# Shaping a minibinder for a bacterial phosphatase

Our target was serine/threonine-protein phosphatase 2 from Gammaproteobacteria, and the sequence used may represent just one domain of it.

Target sequence: MEFRHQHINVSNFNRVFVIGDIHGKLGHLKHTLQDIDFNPDTDLLISVGDLIDRGPQSAETLRFYSENDWFLSIIGNHELMMSNAMSVWELENKNKDQRRLLELWCKNGGDWALEESVDTLRSLQAIVEDMPSAITCDLPDGRKVGISHAQPHSLDWTEMQNWQGNMLENPRWIWGRTRIKGEPSDPVTNVDFTIHGHTRSDKVVRIANSYFIDTASRNDYAGEFTMIEILSGEFFSGITLEEWEGL

Its partner was a helical minibinder of 65 residues.

Starting binder: MKTLSEKELDELLEKIIKRLRKRGDEVAIKVLWTKVYTKGYSYPDFREAISKILKDALKQLEKED

Folding the sequences together gives this model.
């Protein structure tokens, strides 16, 4: 799969929310959107990736994403694992490495796929393989916000915007866990903020101008969703999974 | 055995990927990335084990070249 950057001018939206990893928790997501009075006619939702695996509604979450123009997402490492597994899924006589692709995805929360038909999996594969790898939002006040799954490609966001590489060439932007630890701690240039998920945390982590918002994955995926409304800079936290299930 | 820094791990991984790509072995590259990162490539307490795995892999590929 080739790396694909998407530019978005967000000037026509009332509110633009960037949300942390969803991991198949579609009911929990819908409740969170209701709590903020999300308006699909005027608001935009952008996910940091990882729509699938671990939670109970992976297939439904992907279809919900694909069916709604107000719901954007970049690719996460869990969608990449799905794409990798699907490339060998129907082979009758898999070699060791081909079997390992399936095993690694299933052991990392992809076992829901074993209950799906091949036709269903192929339709979902098409959805994840159409996802951009990174998004840059151009704000009405002239600021830029960069979004990628795990961390920026480098300390210069224009390298992310202009990268023509294969996804197999540099895995840190989708898999890495070093920026969140302050390695490096320098600001990312040519962008005002960057927003990421991937590494679960108890609260939002800020490293210079980078924000890490995967709070929902804490406590075995029972945490609350965090969103940043990027036009105002305001944070929103949903309720925990336990609180939602008690409703 | 001395734990490699992240930079040293990146350099080692790049050598392995370059050899696998030269062979056209994209499935092996996908397995390597997934295995390394799901085993905590970025977590310091796994760096020694990951370093050994990557060094052994490079040595095997060098024999096959």
């Amino acid at each position: 799969m080739e790396f694909r950057h998407q530019h978005i001018n967000v000037s026509n939206f009332n509110r633009v929310f960037v949300i942390g990893d969803i991991h198949g928790k579609l009911g929990h997501l819908k409740h969170t959107l209701q709590d903020i009075d999300f308006n699909p006619d005027t608001d935009l939702l952008i996910s940091v990736g990882d729509l699938i695996d671990r939670g109970p509604q992976s297939a439904e979450t992907l279809r919900f994403y694909s069916e709604n123009d107000w719901f954007l997402s970049i690719i996460g490492n869990h969608e990449l694992m799905m794409s990798n597994a699907m490339s060998v899924w129907e082979l009758e006589n898999k070699n060791k490495d081909q079997r390992r692709l399936l095993e690694l995805w299933c052991k990392n929360g992809g076992d829901w796929a074993l209950e799906e038909s091949v036709d269903t999996l192929r339709s979902l594969q098409a959805i994840v393989e159409d996802m951009p790898s990174a998004i840059t939002c151009d704000l009405p006040d002239g600021r830029k916000v960069g979004i990628s799954h795990a961390q920026p490609h480098s300390l210069d966001w224009t390298e992310m915007q202009n990268w023509q590489g294969n996804m197999l060439e540099n895995p840190r932007w989708i898999w890495g866990r070093t920026r969140i630890k302050g390695e490096p701690s320098d600001p990312v240039t040519n962008v005002d903020f960057t927003i990421h998920g991937h590494t679960r945390s108890d609260k939002v982590v800020r490293i210079a101008n980078s924000y890490f918002i995967d709070t929902a994955s804490r406590n075995d995926y029972a945490g609350e969703f965090t969103m940043i409304e990027i036009l105002s800079g305001e944070f929103f936290s949903g309720i925990t999974l336990e609180e939602w299930e008690g409703l | 055995m001395k734990t490699l820094s992240e930079k040293e791990l990146d350099e080692l991984l790049e050598k392995i990927i370059k050899r696998l790509r030269k062979r056209g072995d994209e499935v092996a590259i996908k397995v390597l990335w997934t295995k390394v990162y799901t085993k905590g490539y970025s977590y310091p307490d796994f760096r020694e084990a990951i370093s050994k795995i990557l060094k052994d892999a490079l040595k095997q590929l060098e024999k096959e070249d």

The site on the target combined helices, contributing residues such as M81, D97, R100, L101, L104, R172 and W175, with loops carrying L168, E169, R177 and T178. The binder laid its second helix across this surface, with further contacts from its first helix and the loop after the second.

All structures and binding outcomes here were computed, and none was measured. Each design was built on the best one so far, which we will call the baseline, and compared with it.

## 1. A28H

Let's begin on the binder's second helix, where A28 just grazed the target's D97. With histidine there, the design was less likely to bind, by the model. It could not be placed reliably on the target, so there were no new contacts to read. Perhaps the ring needed more room than this position offered. We kept alanine.

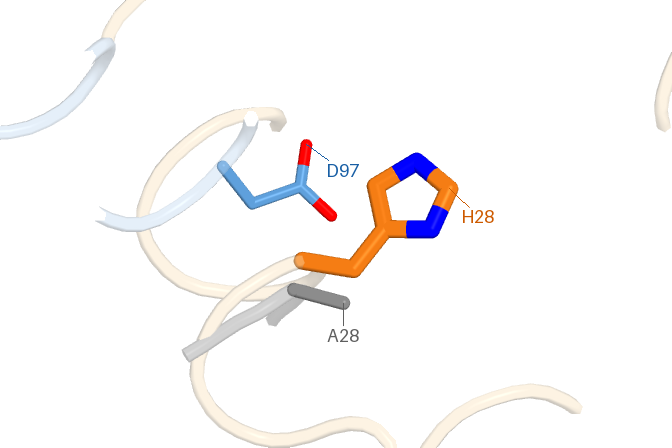
A28H beside the target's D97, with the old side chain in gray, the new one in orange and target residues in blue. Each close-up shows one of several predicted models, with close polar atoms joined by dashes; the text counts only contacts that most of the models share.

## 2. K30Q

The binder's K30, on the same helix, lay against the target's N84, L101 and L168. Substituting glutamine was predicted to destabilize the complex severely, and no dependable binding arrangement emerged. Remember that lysine is a long hydrocarbon stem with a charged tip. That stem may have suited the leucines, and glutamine both shortened it and removed the charge. Lysine stayed.

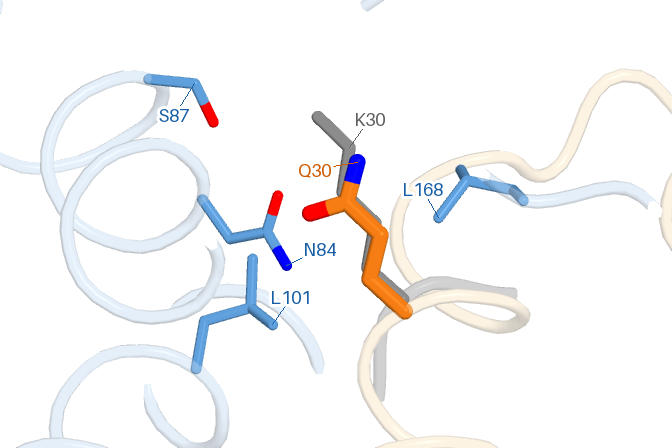
K30Q with the target's N84, S87, L101 and L168.

## 3. T34I

One turn along, the binder's T34 nestled against M81, L104 and W175 of the target. Would isoleucine suit those hydrophobic neighbors? The calculation disfavored it and left the binder's position uncertain. Isoleucine keeps threonine's branching but is larger and has no hydroxyl, so a plausible reading is that fit mattered more here than added hydrophobicity. The baseline was unchanged.

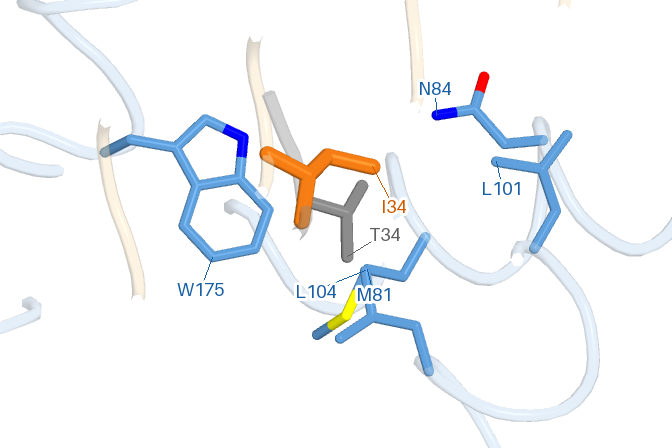
T34I among the target's M81, N84, L101, L104 and W175.

## 4. A28M

This design put methionine in place of the binder's A28, at the edge of the target's D97. It was expected to be a much weaker binder, and the model found no convincing way to dock it. A flexible chain had now fared even worse than the histidine ring, which suggested that added bulk was the shared problem. Alanine remained.

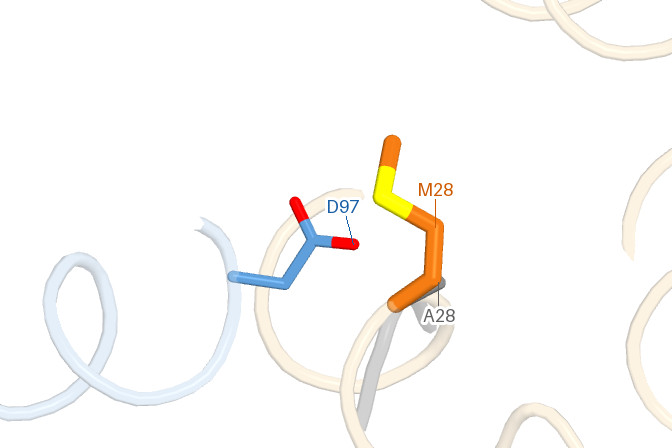
A28M next to the target's D97.

## 5. D10Y/V31S/P44M

Here three binder positions changed together. D10, on the first helix, touched the target's R172 and formed a salt bridge with it. V31, on the second, sat against the target's D97, R100 and L101, while P44, on the third, had no consistent contact.

The combination was strongly disfavored by the calculation and gave no trustworthy complex. Tyrosine could not supply aspartate's charge, serine offered less nonpolar surface than valine, and replacing proline could have altered the backbone. Any of these might have contributed, and none was carried forward.

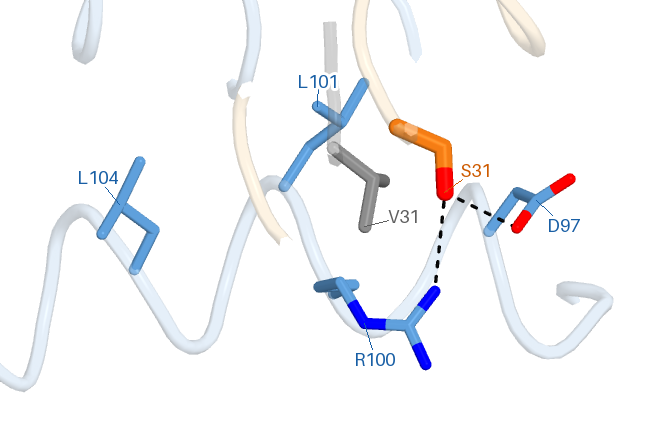
V31S, one of this design's substitutions, with the target's D97, R100, L101 and L104.

## 6. E26W

Near the start of the binder's second helix, E26 only brushed the target's L168. Tryptophan at this position made the design far less likely to bind, by the model, with no well-defined placement. A large aromatic group beside a leucine can look attractive, but it may have crowded the target's loop, or the lost negative charge may have mattered. We retained glutamate.

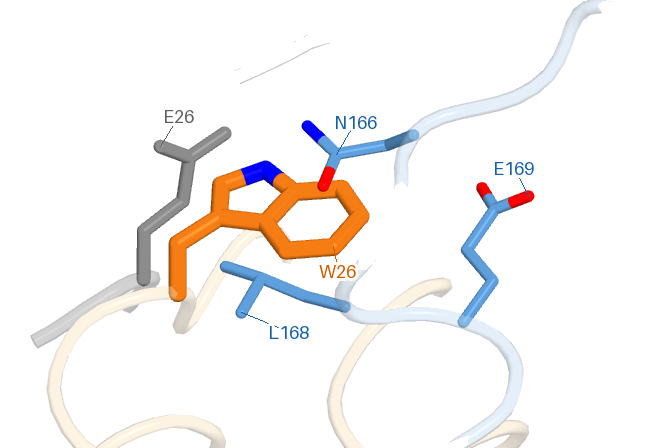
E26W near the target's N166, L168 and E169.

## 7. R21K

On the binder's first helix, R21 made glancing contact with the target's L168 and E169. Exchanging it for lysine left predicted binding essentially unchanged. The lysine rested against E169 and formed a salt bridge with it. Why no gain? Both residues are positive, and an exposed ion pair often adds little because water competes for the charges. The baseline kept arginine.

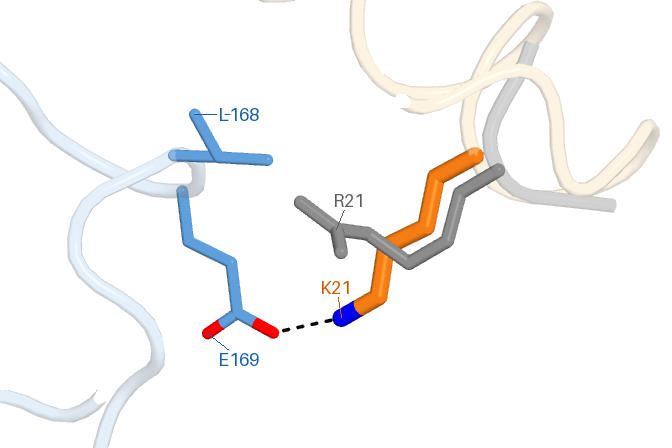
R21K with the target's L168 and E169.

## 8. K30I

Now isoleucine replaced the binder's K30, against the target's N84, L101 and L168. The design was expected to be a weaker binder, and its position on the target was unresolved. The setback was smaller than with glutamine, consistent with nonpolar surface being useful here. Still, neither substitute had lysine's reach or charge, and either could have been important. K30 stayed in place.

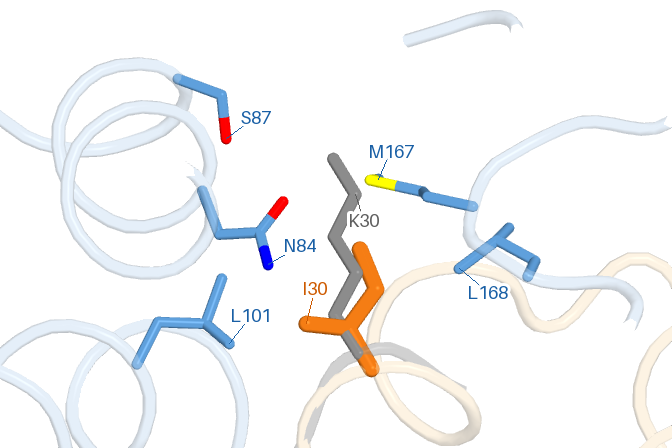
K30I amid the target's N84, S87, L101, M167 and L168.

## 9. V31M

This time the binder's V31 changed alone, to methionine, where it had met the target's D97, R100 and L101. The substitution was predicted to destabilize the complex greatly, and no credible docked structure resulted. Valine's compact, branched shape may have fitted a space that a longer chain could not. The earlier serine design was compatible with a need for that shape, though its other substitutions clouded the comparison. We kept valine.

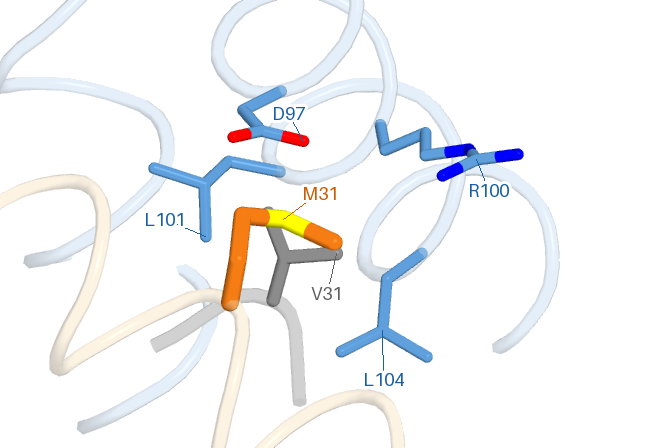
V31M with the target's D97, R100, L101 and L104.

## 10. E26D

The binder's E26, with its faint touch on the target's L168, was shortened to aspartate. The calculation had no real preference between them. Aspartate settled against L168 while preserving the negative charge. Taken with the tryptophan result, this suggested that a modestly sized acidic residue sufficed, whatever its exact length. Glutamate remained in the baseline.

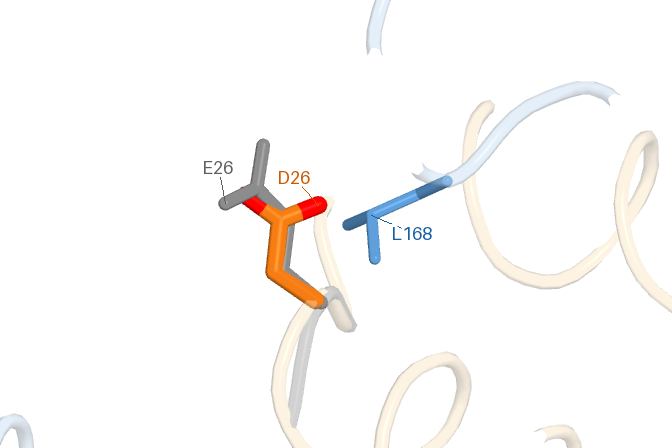
E26D beside the target's L168.

## 11. E6K

Next came a charge reversal on the binder's first helix, where E6 leaned on the target's T178. By the model, the lysine version was much less likely to bind, and it could not be positioned with any certainty. The original contact did not explain so large an effect. Repulsion from the target's R172 was conceivable, but its acidic E183 was also nearby. We left E6 alone.

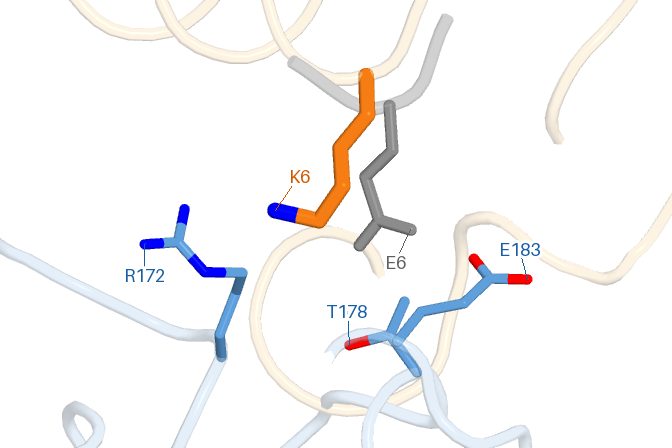
E6K laid onto the baseline's pose, with the target's R172, T178 and E183.

## 12. K35E

Back on the second helix, the binder's K35 scarcely reached the target's L104. Reversing its charge with glutamate was predicted to stabilize the complex. E35 formed a salt bridge with the target's R100 and lay against L104. Elsewhere, the binder's Y43 gained contact with the target's K181, while its D10 stopped packing against R172.

The likely reason for the gain was electrostatic: a positive group near an arginine had become a complementary negative one. This design became the baseline.

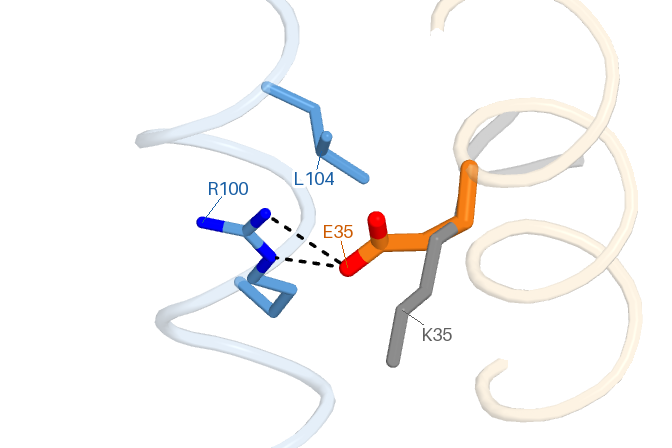
K35E with the target's R100 and L104.

## 13. V27I

With E35 in place, isoleucine replaced the binder's V27, which touched the target's D97, Q98 and L101 from the second helix. The design was about as likely to bind as the baseline, by the model. Isoleucine met the same residues, although the binder's Y43 lost its contact with the target's K181. There was apparently room for an extra carbon but little to gain from it, so valine stayed.

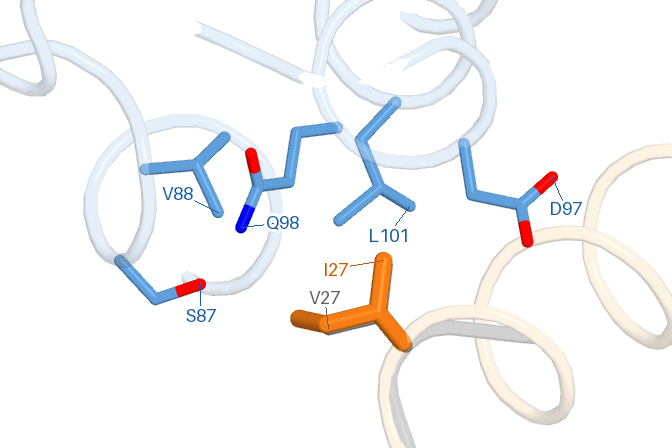
V27I near the target's S87, V88, D97, Q98 and L101.

## 14. W33Q

In the baseline, the binder's W33, midway along the second helix, hydrogen-bonded to the backbone of the target's L168 and rested on P171. Substituting glutamine was predicted to leave the stability of the complex about the same.

Q33 preserved both interactions, probably because its amide could donate a hydrogen bond just as the indole had. Elsewhere, the binder's E6 and D10 picked up packing against the target's T178 and R172, respectively, and its R21 paired with E169, while its Y43 slipped away from K181. The large ring seemed dispensable, but the baseline kept it for lack of a gain.

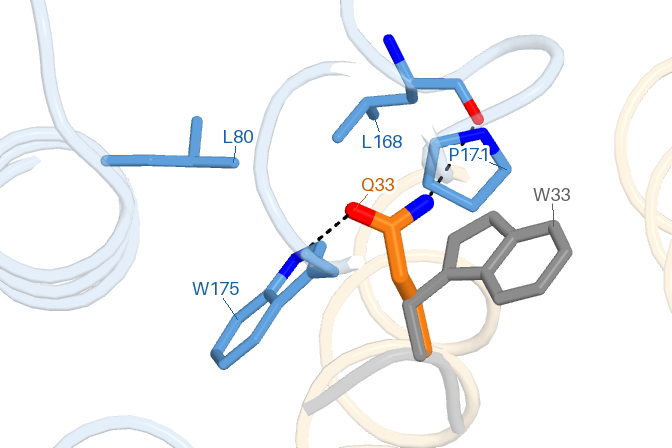
W33Q with the target's L80, L168, P171 and W175.

## 15. A28G/W33Q/S42D

This design combined substitutions at the binder's A28, which skimmed the target's D97, and W33, which engaged L168 and P171, with one in the loop after the second helix. There, S42 touched the target's R177 and hydrogen-bonded through its backbone to K181.

The result was expected to be a much stronger binder. G28 still only grazed D97, and Q33 kept the backbone hydrogen bond while lying against L168 and P171. D42 retained the bond to K181, nestled against R172, R177 and T178, and added a salt bridge with R172 and a hydrogen bond to R177's backbone. The binder's Y37 also gained contact with R172, while its Y43 lost contact with K181.

An acid in this basic patch offered an appealing explanation, particularly since W33Q alone had changed little. But neither S42D nor A28G was tested separately, so the credit belonged to the combination. All three were carried forward.

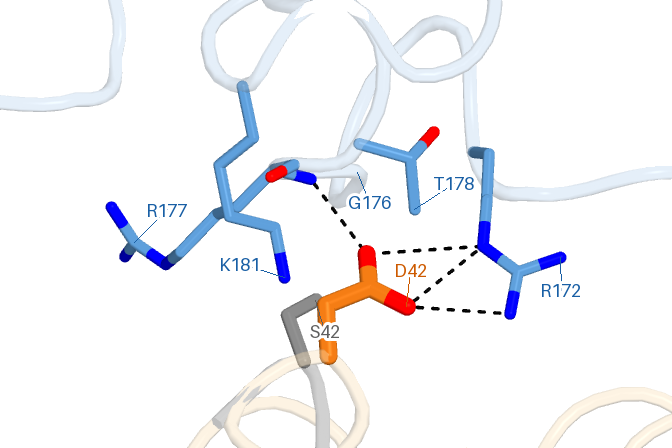
S42D, one of this design's substitutions, with the target's R172, G176, R177, T178 and K181.

## What the predictions favored

The best design overall carried A28G/W33Q/K35E/S42D. It had a confidently modelled interface and was far more likely to bind than the starting design, by the model.

Final binder: MKTLSEKELDELLEKIIKRLRKRGDEVGIKVLQTEVYTKGYDYPDFREAISKILKDALKQLEKED

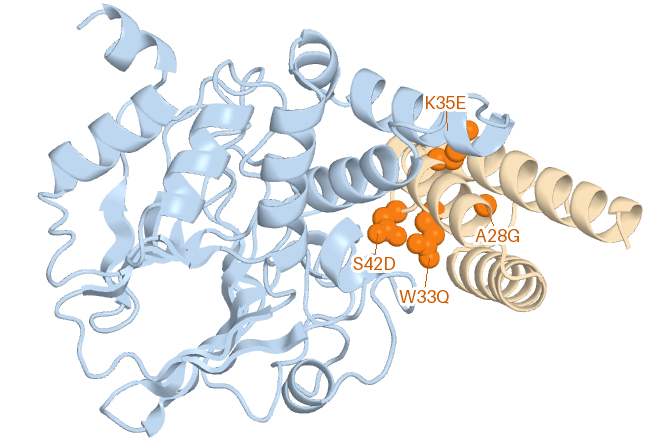
The final complex, with the target in pale blue, the binder in pale orange and side chains that differ from the start as orange spheres.

So what did this target want? The predictions favored a closely fitted second helix in the binder: valine or isoleucine at 27, the long lysine at 30 across the target's L101 and L168, compact valine at 31, and threonine at 34 against the target's M81, L104 and W175. Position 33 accepted either tryptophan or glutamine as a hydrogen-bond donor to the target's L168 backbone. The binder's I29, Y37, T38 and Y43 also lined the interface, though they were never varied.

Around that core, the calculation favored acidic binder residues facing the target's arginines. The clearest case was E35 opposite R100, with less direct support for D10 and D42 opposite R172. The substitutions to avoid, by these predictions, were bulky residues at 26 or 28, glutamine or isoleucine at 30, larger hydrophobic side chains at 31 or 34, and lysine at 6.